The target is a DUF4219 domain-containing protein from Araneus ventricosus.

Target sequence: MAESQARIEMLNKRNFEIWKLQMEAVLIKNDRFTYLSEVAPPPEPKEAYGSWKIEDSKTKADLILCIQPIELNLVKYCLTAKDMWETLESTYLSKGPARKTNLLKSLL

Starting minibinder sequence: SWLAKFLTIMFKYIARDIESYTAESVKELFRFLAENLGVPYSEIIRVLRRVKRRAIRKGASREEIRVLDAMIRLAEELEREAQ

Backbone model:
């Protein structure tokens, strides 16, 4: 994990789009991006499950460290990083029709 | 490379929902790459140009190409500001 000091603003109700891309950059750089979408393997055999569980737990920890405590209630019972990510997306992406038009004028 | 993968994801998100992003938010993402992940702005620019060439080969939409061009311009602004 990068040791950069508090450069990701913790997830709140206003910053999901930027927060998501910052988290994805970190996870892609650290080779853990796939745990946001990877289906958990069966609990048996224990060795394969255990290896997966270690990486999944690291991915969950990375996410938790960047989420404001009040928002953690959304994901505190999620068992996997995939479940956490899907819950966050479904919670915040459904707010998509916000009035944010400035980029079009800046890019054109 | 991990940077090319990320920048590909980024331009596709922006092109799909351009109203959710601003020039300032795109610059914030590039500053994050530089300041927190140690990626020089010159490398961001070089990889964006490679991502653009690949996107064109794969039939990227006019909107996607415009987004990539804007991202390159914004990264170039940041490079000049950092000098």
């Amino acid at each position: 994990m990068a040791e950069s000091q508090a450069r990701i603003e913790m997830l709140n109700k206003r910053n999901f789009e930027i927060w998501k891309l910052q988290m994805e950059a970190v996870l892609i750089k650290n080779d853990r991006f796939t745990y946001l979408s990877e289906v958990a393997p069966p609990p048996e055999p224990k060795e394969a499950y255990g290896s997966w569980k270690i990486e999944d737990s690291k991915t969950k920890a990375d996410l938790i460290l960047c989420i404001q405590p009040i928002e953690l209630n959304l994901v505190k019972y999620c068992l996997t990083a995939k479940d956490m990510w899907e819950t966050l997306e479904s919670t915040y992406l459904s707010k998509g029709p916000a009035r944010k038009t400035n980029l079009l004028k800046s890019l054109l | 490379s991990w940077l090319a993968k990320f920048l590909t994801i980024m331009f596709k998100y922006i092109a799909r929902d351009i109203e959710s992003y601003t020039a300032e938010s795109v610059k914030e993402l590039f500053r994050f790459l530089a300041e927190n992940l140690g990626v020089p702005y010159s490398e961001i620019i070089r990889v964006l140009r490679r991502v653009k060439r690949r996107a064109i080969r794969k039939g990227a939409s006019r909107e996607e190409i415009r987004v990539l061009d804007a991202m390159i311009r914004l990264a170039e602004e940041l490079e000049r500001e950092a000098q």

All structures and outcomes here are computed, and no experiment backs them.

## Round 1

Problem: The binder changes tyrosine 13 to glycine and glutamate 28 to aspartate. Tyr13, in helix 1, lies against target Lys20, Leu21 and Glu24, hydrogen-bonding to the last; Glu28 grazes target Ile18 and Gln22. How does predicted affinity compare with the reference, the best design so far?

Solution: It falls short, so the starting design remains the reference. Neither new residue keeps steady contact. Glycine removes a broad ring and favors helices poorly, a likely cause, though aspartate may contribute.

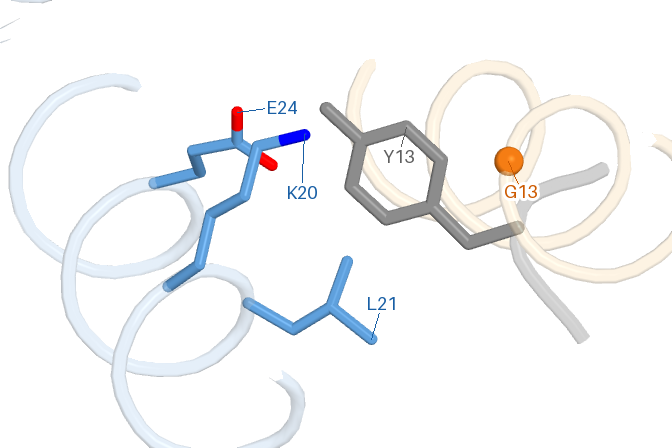
Tyrosine 13 to glycine beside target Lys20, Leu21 and Glu24, with the old side chain gray, the new orange and target residues blue. Throughout, dashed lines are the polar contacts of just the one model drawn; the text counts only contacts that most of the models share.

## Round 2

Problem: Binder loop residue Thr22 brushes target Asn102 and Leu103, while Phe32 in helix 2 rests on target Ile8, Gln22 and Val26. What do threonine 22 to tyrosine and phenylalanine 32 to leucine mean for engagement?

Solution: Probably much weaker engagement, with no reliable pose. Leucine may underfill the ring's space, or tyrosine may crowd the loop.

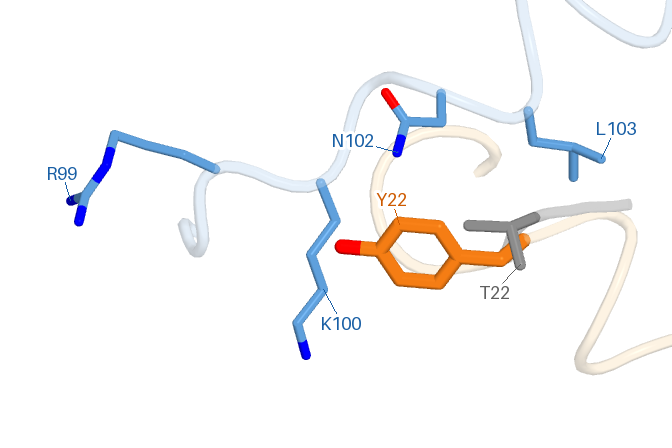
Threonine 22 to tyrosine, overlaid on the earlier pose near target Arg99, Lys100, Asn102 and Leu103.

## Round 3

Problem: Binder Phe6, in helix 1, covers target Leu21, Ala25 and Ile28; binder Ile18, in the loop, meets target Leu103, Leu104 and Leu107. Are phenylalanine 6 to methionine and isoleucine 18 to valine a gain or a loss?

Solution: Seemingly a large loss, as no convincing complex is predicted. Both replacements are hydrophobic but smaller, suggesting that shape matters at one or both sites.

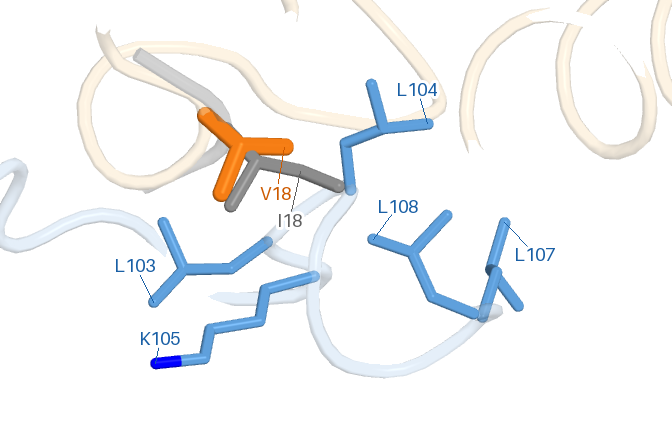
Isoleucine 18 to valine beside target Leu103, Leu104 and Leu107.

## Round 4

Problem: Binder Leu29, in helix 2, sits against target Ile18 and Leu21. Does leucine 29 to lysine make a tighter or looser binder?

Solution: Far looser, by prediction, and the pose becomes uncertain. Burying a charge against these hydrocarbon side chains probably costs hydration with nothing to repay it.

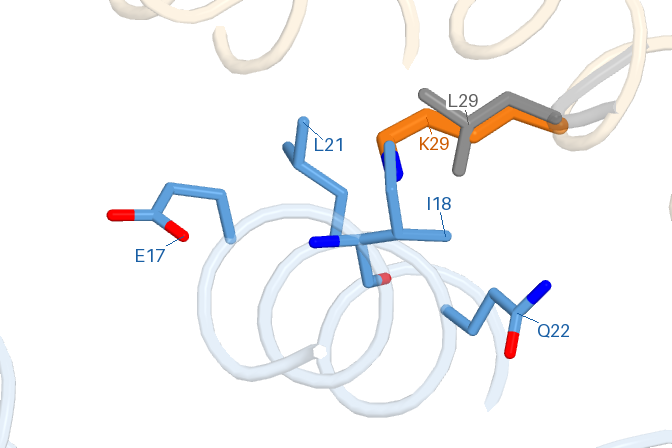
Leucine 29 to lysine, overlaid on the earlier pose near target Ile18 and Leu21.

## Round 5

Problem: Binder Trp2, early in helix 1, leans on target Ile28 and Lys29. How does tryptophan 2 to arginine compare with the reference?

Solution: It falls far short in predicted affinity, without a dependable pose. Arginine probably cannot replace the broad nonpolar ring, and it brings positive charge near target Lys29.

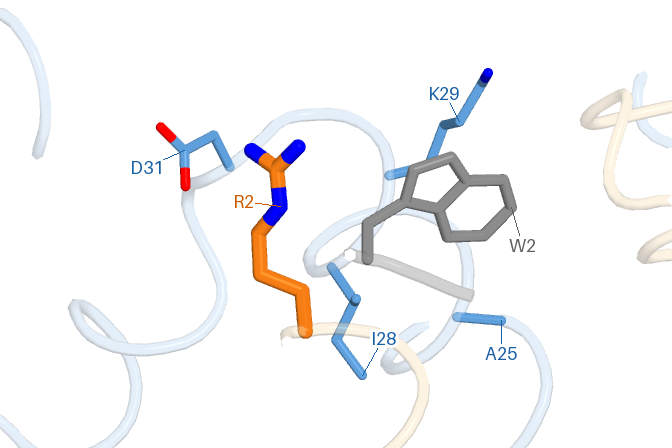
Tryptophan 2 to arginine beside target Ile28 and Lys29.

## Round 6

Problem: Binder Ser20, in the loop, only skims target Glu17 and Lys100. What does serine 20 to lysine mean for engagement?

Solution: Probably stronger engagement, and this variant becomes the reference. Lysine lies along target Glu17, forms a salt bridge with it and hydrogen-bonds to the backbone of target Leu93, although binder Leu37 loses target Val26. The longer, positive side chain seems to reach partners that serine cannot.

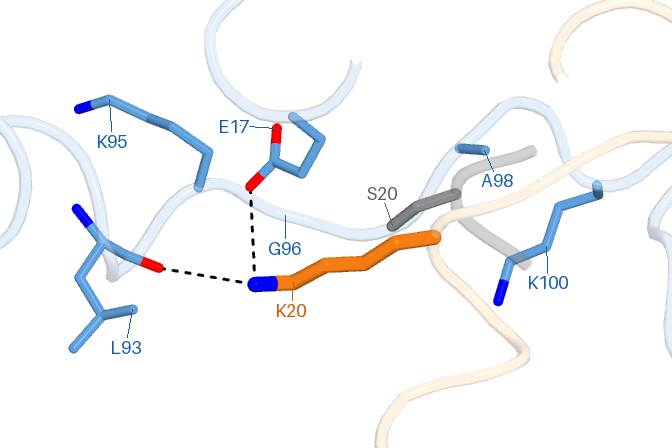
Serine 20 to lysine beside target Glu17, Leu93 and Gly96.

## Round 7

Problem: Binder loop residue Asp17 has no lasting target contact. Is aspartate 17 to histidine a gain or a loss?

Solution: Seemingly a large loss, with no trustworthy pose predicted. The contacts do not explain it, and the reference keeps its aspartate.

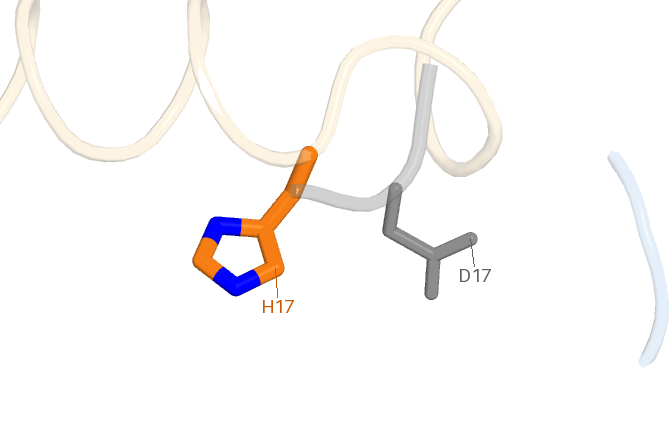
Aspartate 17 to histidine, overlaid on the earlier pose, with no target residue close enough to draw.

## Round 8

Problem: Binder Ile45 lies in helix 3, out of steady contact with the target. Is the isoleucine 45 to valine variant tighter or looser?

Solution: Neither; predicted affinity matches the reference, which stays. Valine also makes no contact, so trimming a methyl group here plausibly leaves the interface alone.

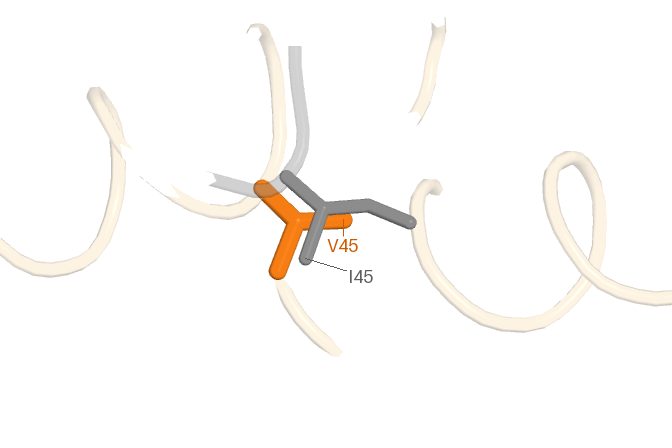
Isoleucine 45 to valine, with no target residue close enough to draw.

## Round 9

Problem: Binder Ala23, in helix 2, shares a backbone hydrogen bond with target Asn102, and Val67 in helix 4 grazes target Leu108. How do alanine 23 to arginine and valine 67 to threonine compare with the reference?

Solution: Predicted affinity matches it closely, and neither change is kept. Arginine trades the hydrogen bond for contact with target Leu107, threonine still grazes Leu108, and binder Arg66 leaves Leu108. These exchanges may cancel.

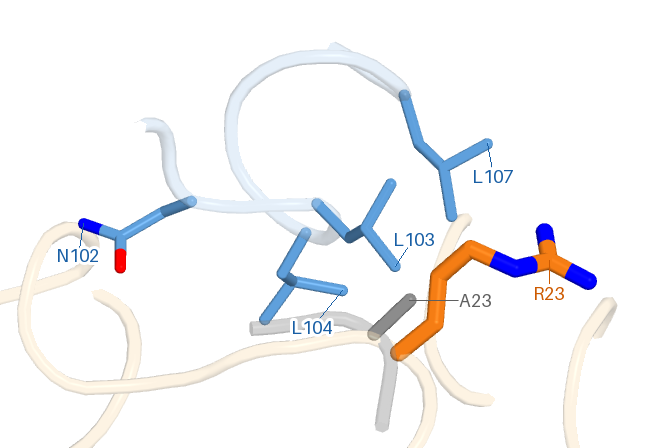
Alanine 23 to arginine beside target Asn102 and Leu107.

## Round 10

Problem: Binder Lys20 pairs with target Glu17 and hydrogen-bonds to the backbone of target Leu93. What does lysine 20 to arginine mean for engagement?

Solution: Probably no change, so lysine stays. Arginine keeps the packing and salt bridge with Glu17 but drops the backbone bond, suggesting that a long, positive side chain matters more than that bond.

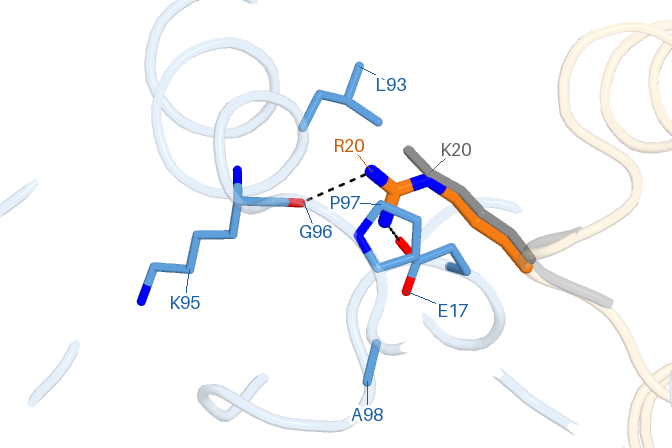
Lysine 20 to arginine beside target Glu17 and Leu93.

## Round 11

Problem: Binder Ala23 holds target Asn102 backbone to backbone. Is alanine 23 to serine a gain or a loss?

Solution: Seemingly neither; a predicted wash, and alanine stays. Serine preserves the bond, which needs no particular side chain. Together with round 9, this suggests a tolerant position.

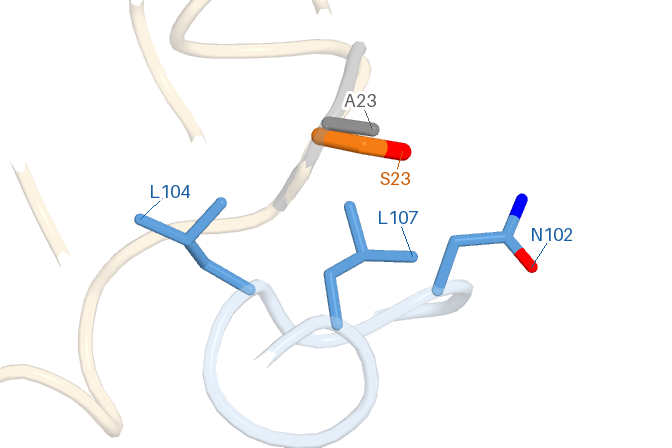
Alanine 23 to serine beside target Asn102, Leu104 and Leu107.

## Round 12

Problem: In binder helix 2, Phe32 contacts target Ile8, Gln22 and Val26, and Asn36 contacts target Arg7. Do phenylalanine 32 to glutamine and asparagine 36 to lysine make a tighter or looser binder?

Solution: Much looser in the prediction, which finds no secure pose. Glutamine offers a polar group to a largely nonpolar patch, and lysine may repel Arg7; either could be responsible.

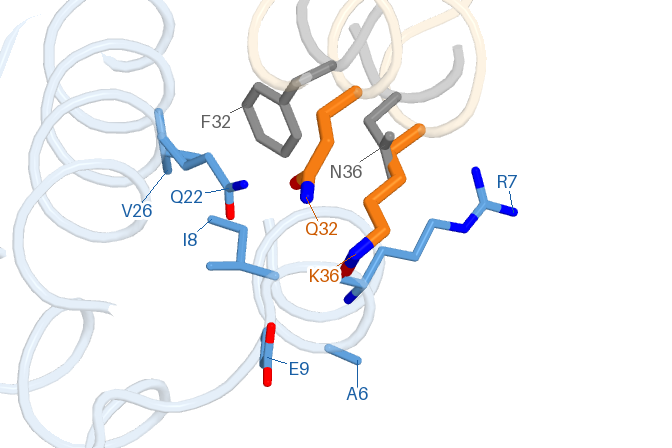
Phenylalanine 32 to glutamine and asparagine 36 to lysine near target Arg7, Ile8, Gln22 and Val26.

## Round 13

Problem: Binder Arg73, in helix 4, hydrogen-bonds to the backbone of target Leu107. How does arginine 73 to leucine compare with the reference?

Solution: Predicted affinity is about level, and arginine stays. Leucine makes no steady contact, while binder Tyr21 shifts its backbone bond from target Leu104 to Leu103 and binder Val26 picks up Leu103. The target's tail seems able to settle in alternative ways.

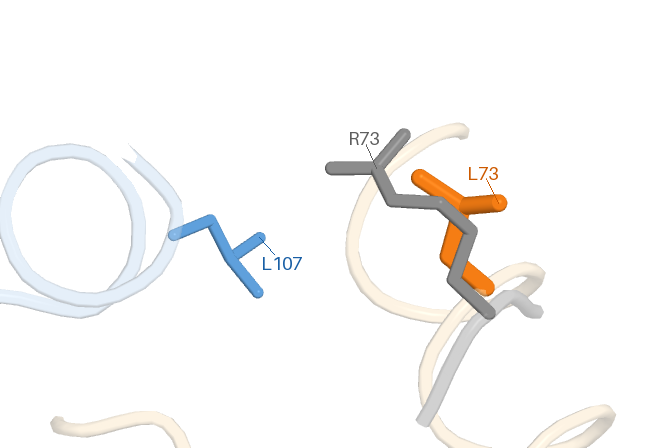
Arginine 73 to leucine beside target Leu107.

## Round 14

Problem: Binder Phe32 nestles against target Ile8, Gln22 and Val26, while its neighbor Leu33 just reaches target Ala25. What do phenylalanine 32 to aspartate and leucine 33 to methionine mean for engagement?

Solution: Probably far weaker engagement, with no credible pose. A short, charged group suits this patch poorly. Every replacement of Phe32 so far accompanies a large predicted loss, which implicates the ring, though none is tested alone.

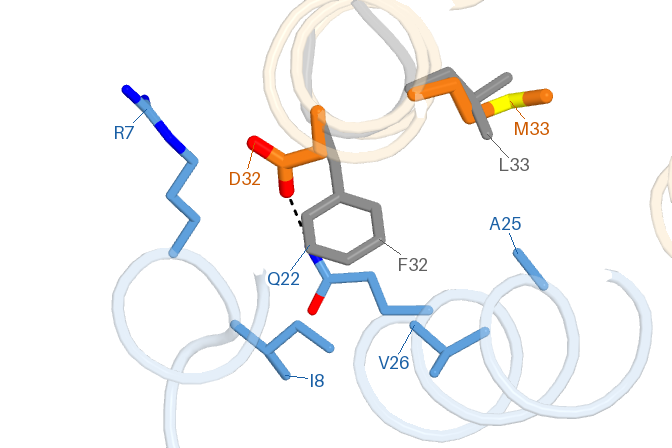
Phenylalanine 32 to aspartate and leucine 33 to methionine near target Ile8, Gln22, Ala25 and Val26.

## Round 15

Problem: Binder Phe6 rests on target Leu21, Ala25 and Ile28, and loop residue Glu19 forms a salt bridge with target Lys105. Are phenylalanine 6 to histidine and glutamate 19 to arginine a gain or a loss?

Solution: Seemingly a heavy loss, with the predicted pose unresolved. Histidine is smaller and more polar than phenylalanine, and arginine could turn attraction into repulsion. Their effects cannot be separated.

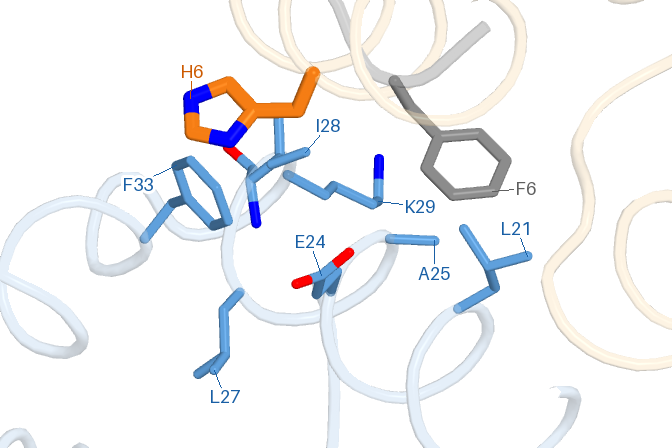
Phenylalanine 6 to histidine, overlaid on the earlier pose near target Leu21, Ala25 and Ile28.

## Round 16

Problem: Binder Glu35, in helix 2, has no persistent target contact. Is the glutamate 35 to arginine variant tighter or looser?

Solution: Neither; expected affinity matches the reference, which is retained. Arginine finds no partner either, probably explaining why this charge reversal is tolerated.

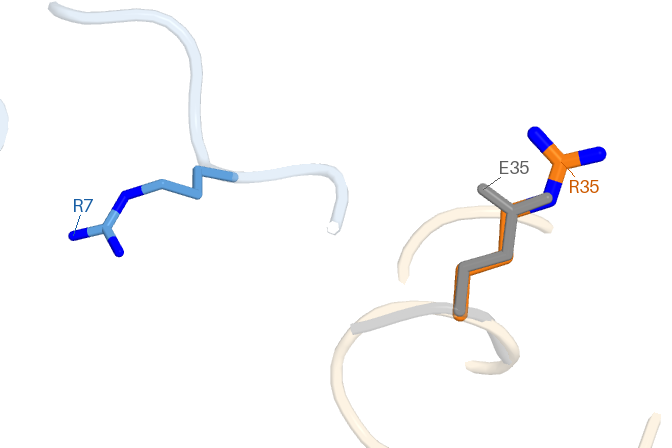
Glutamate 35 to arginine near target Arg7.

## Round 17

Problem: The binder now combines aspartate 17 to histidine with isoleucine 45 to valine. Neither old residue steadily touches the target. How does the pair compare with the reference?

Solution: It outperforms the reference in predicted affinity, and both changes carry forward. His17 settles against target Leu93, while Val45 stays out of contact. Binder Ile18 gains target Leu103 but loses Lys105, binder Lys20 and Tyr21 bond to the backbones of target Gly96 and Glu17 respectively, and binder Tyr13 releases target Glu24.

A better-seated loop may account for the gain. Yet histidine alone predicts a large loss and valine alone no difference. The contacts do not explain why they work together, so credit belongs only to the pair.

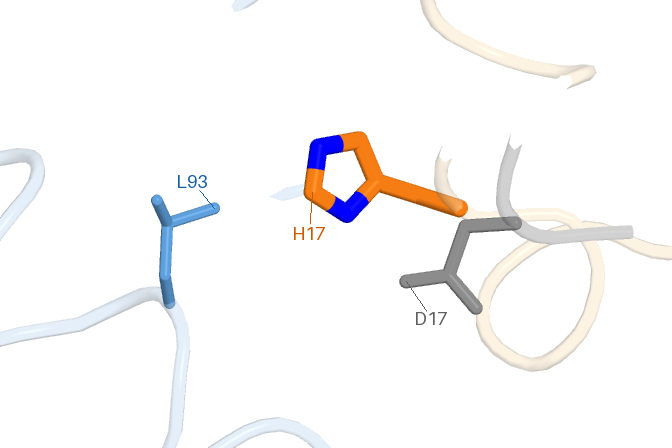
Aspartate 17 to histidine beside target Leu93.

## Round 18

Problem: In the new reference, binder Thr22 rests against target Arg99. What does threonine 22 to serine mean for engagement?

Solution: Probably no change, and threonine stays. Serine only brushes target Thr101, Asn102 and Leu103, so the Arg99 contact appears to contribute little.

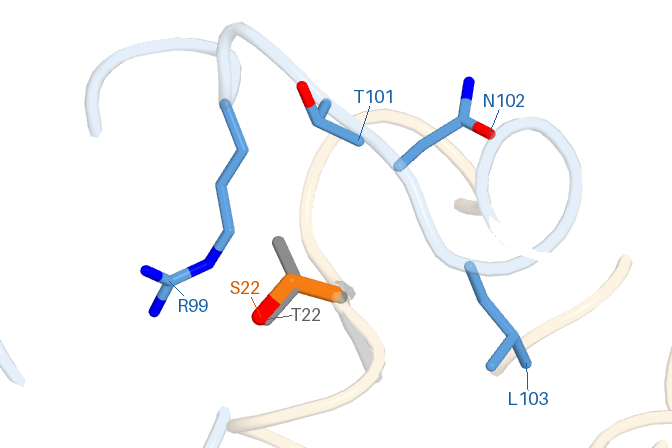
Threonine 22 to serine beside target Arg99, Thr101, Asn102 and Leu103.

## Round 19

Problem: Binder Ile14, in helix 1, lightly touches target Leu21 and Leu103, and binder Leu29 sits on target Ile18 and Leu21. Are isoleucine 14 to leucine and leucine 29 to phenylalanine a gain or a loss?

Solution: Seemingly a loss in predicted binding, so neither is kept. Leu14 makes no steady contact. Phe29 adds target Gln22 and Ala25, but binder Lys5 loses target Ile28 and binder Leu37 loses Ala25. The bulkier ring may displace other packing, though the change at 14 could also matter.

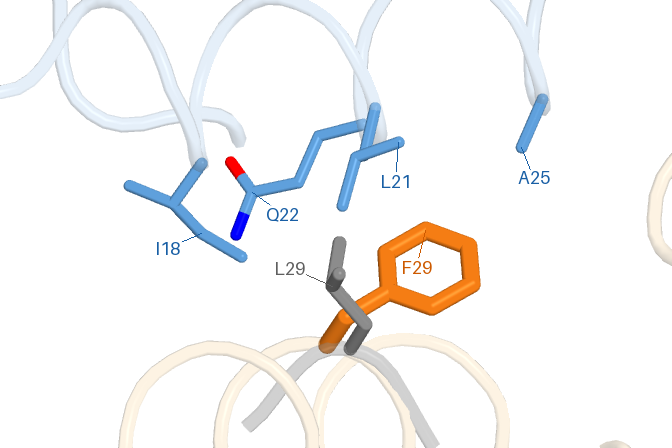
Leucine 29 to phenylalanine beside target Ile18, Leu21, Gln22 and Ala25.

## What the predictions favor

The best design overall comes from round 17 and carries serine 20 to lysine, aspartate 17 to histidine and isoleucine 45 to valine. Its modelled interface is confident, and its predicted binding far exceeds that of the start.

Final sequence: SWLAKFLTIMFKYIARHIEKYTAESVKELFRFLAENLGVPYSEIVRVLRRVKRRAIRKGASREEIRVLDAMIRLAEELEREAQ

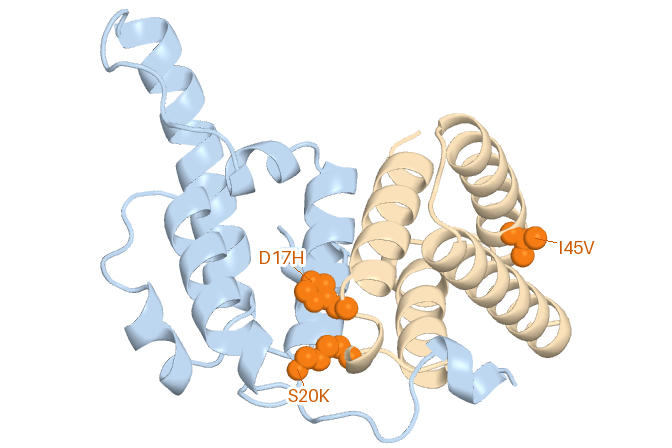
The final complex, with the target pale blue, the binder pale orange and side chains that differ from the start as orange spheres.

The predictions favor well-fitted nonpolar cover for the target helix spanning Ile18 to Lys29. The binder supplies aromatic rings at Trp2, Phe6, Tyr13 and Phe32 and a medium-sized aliphatic side chain at Leu29. The evidence is most direct for Trp2 and Leu29, each changed alone.

In the binder's loop, they favor a long, positive side chain at 20 for target Glu17, and hydrophobic Ile18 against target Leu103 and Leu104. His17 on target Leu93 is favored only alongside Val45. Binder positions 23, 35 and 73 tolerate the substitutions tried.

Avoid putting charge on the hydrophobic patches or shrinking the side chains that cover them, and be wary of extra bulk at binder position 29, where more contacts need not mean stronger predicted binding.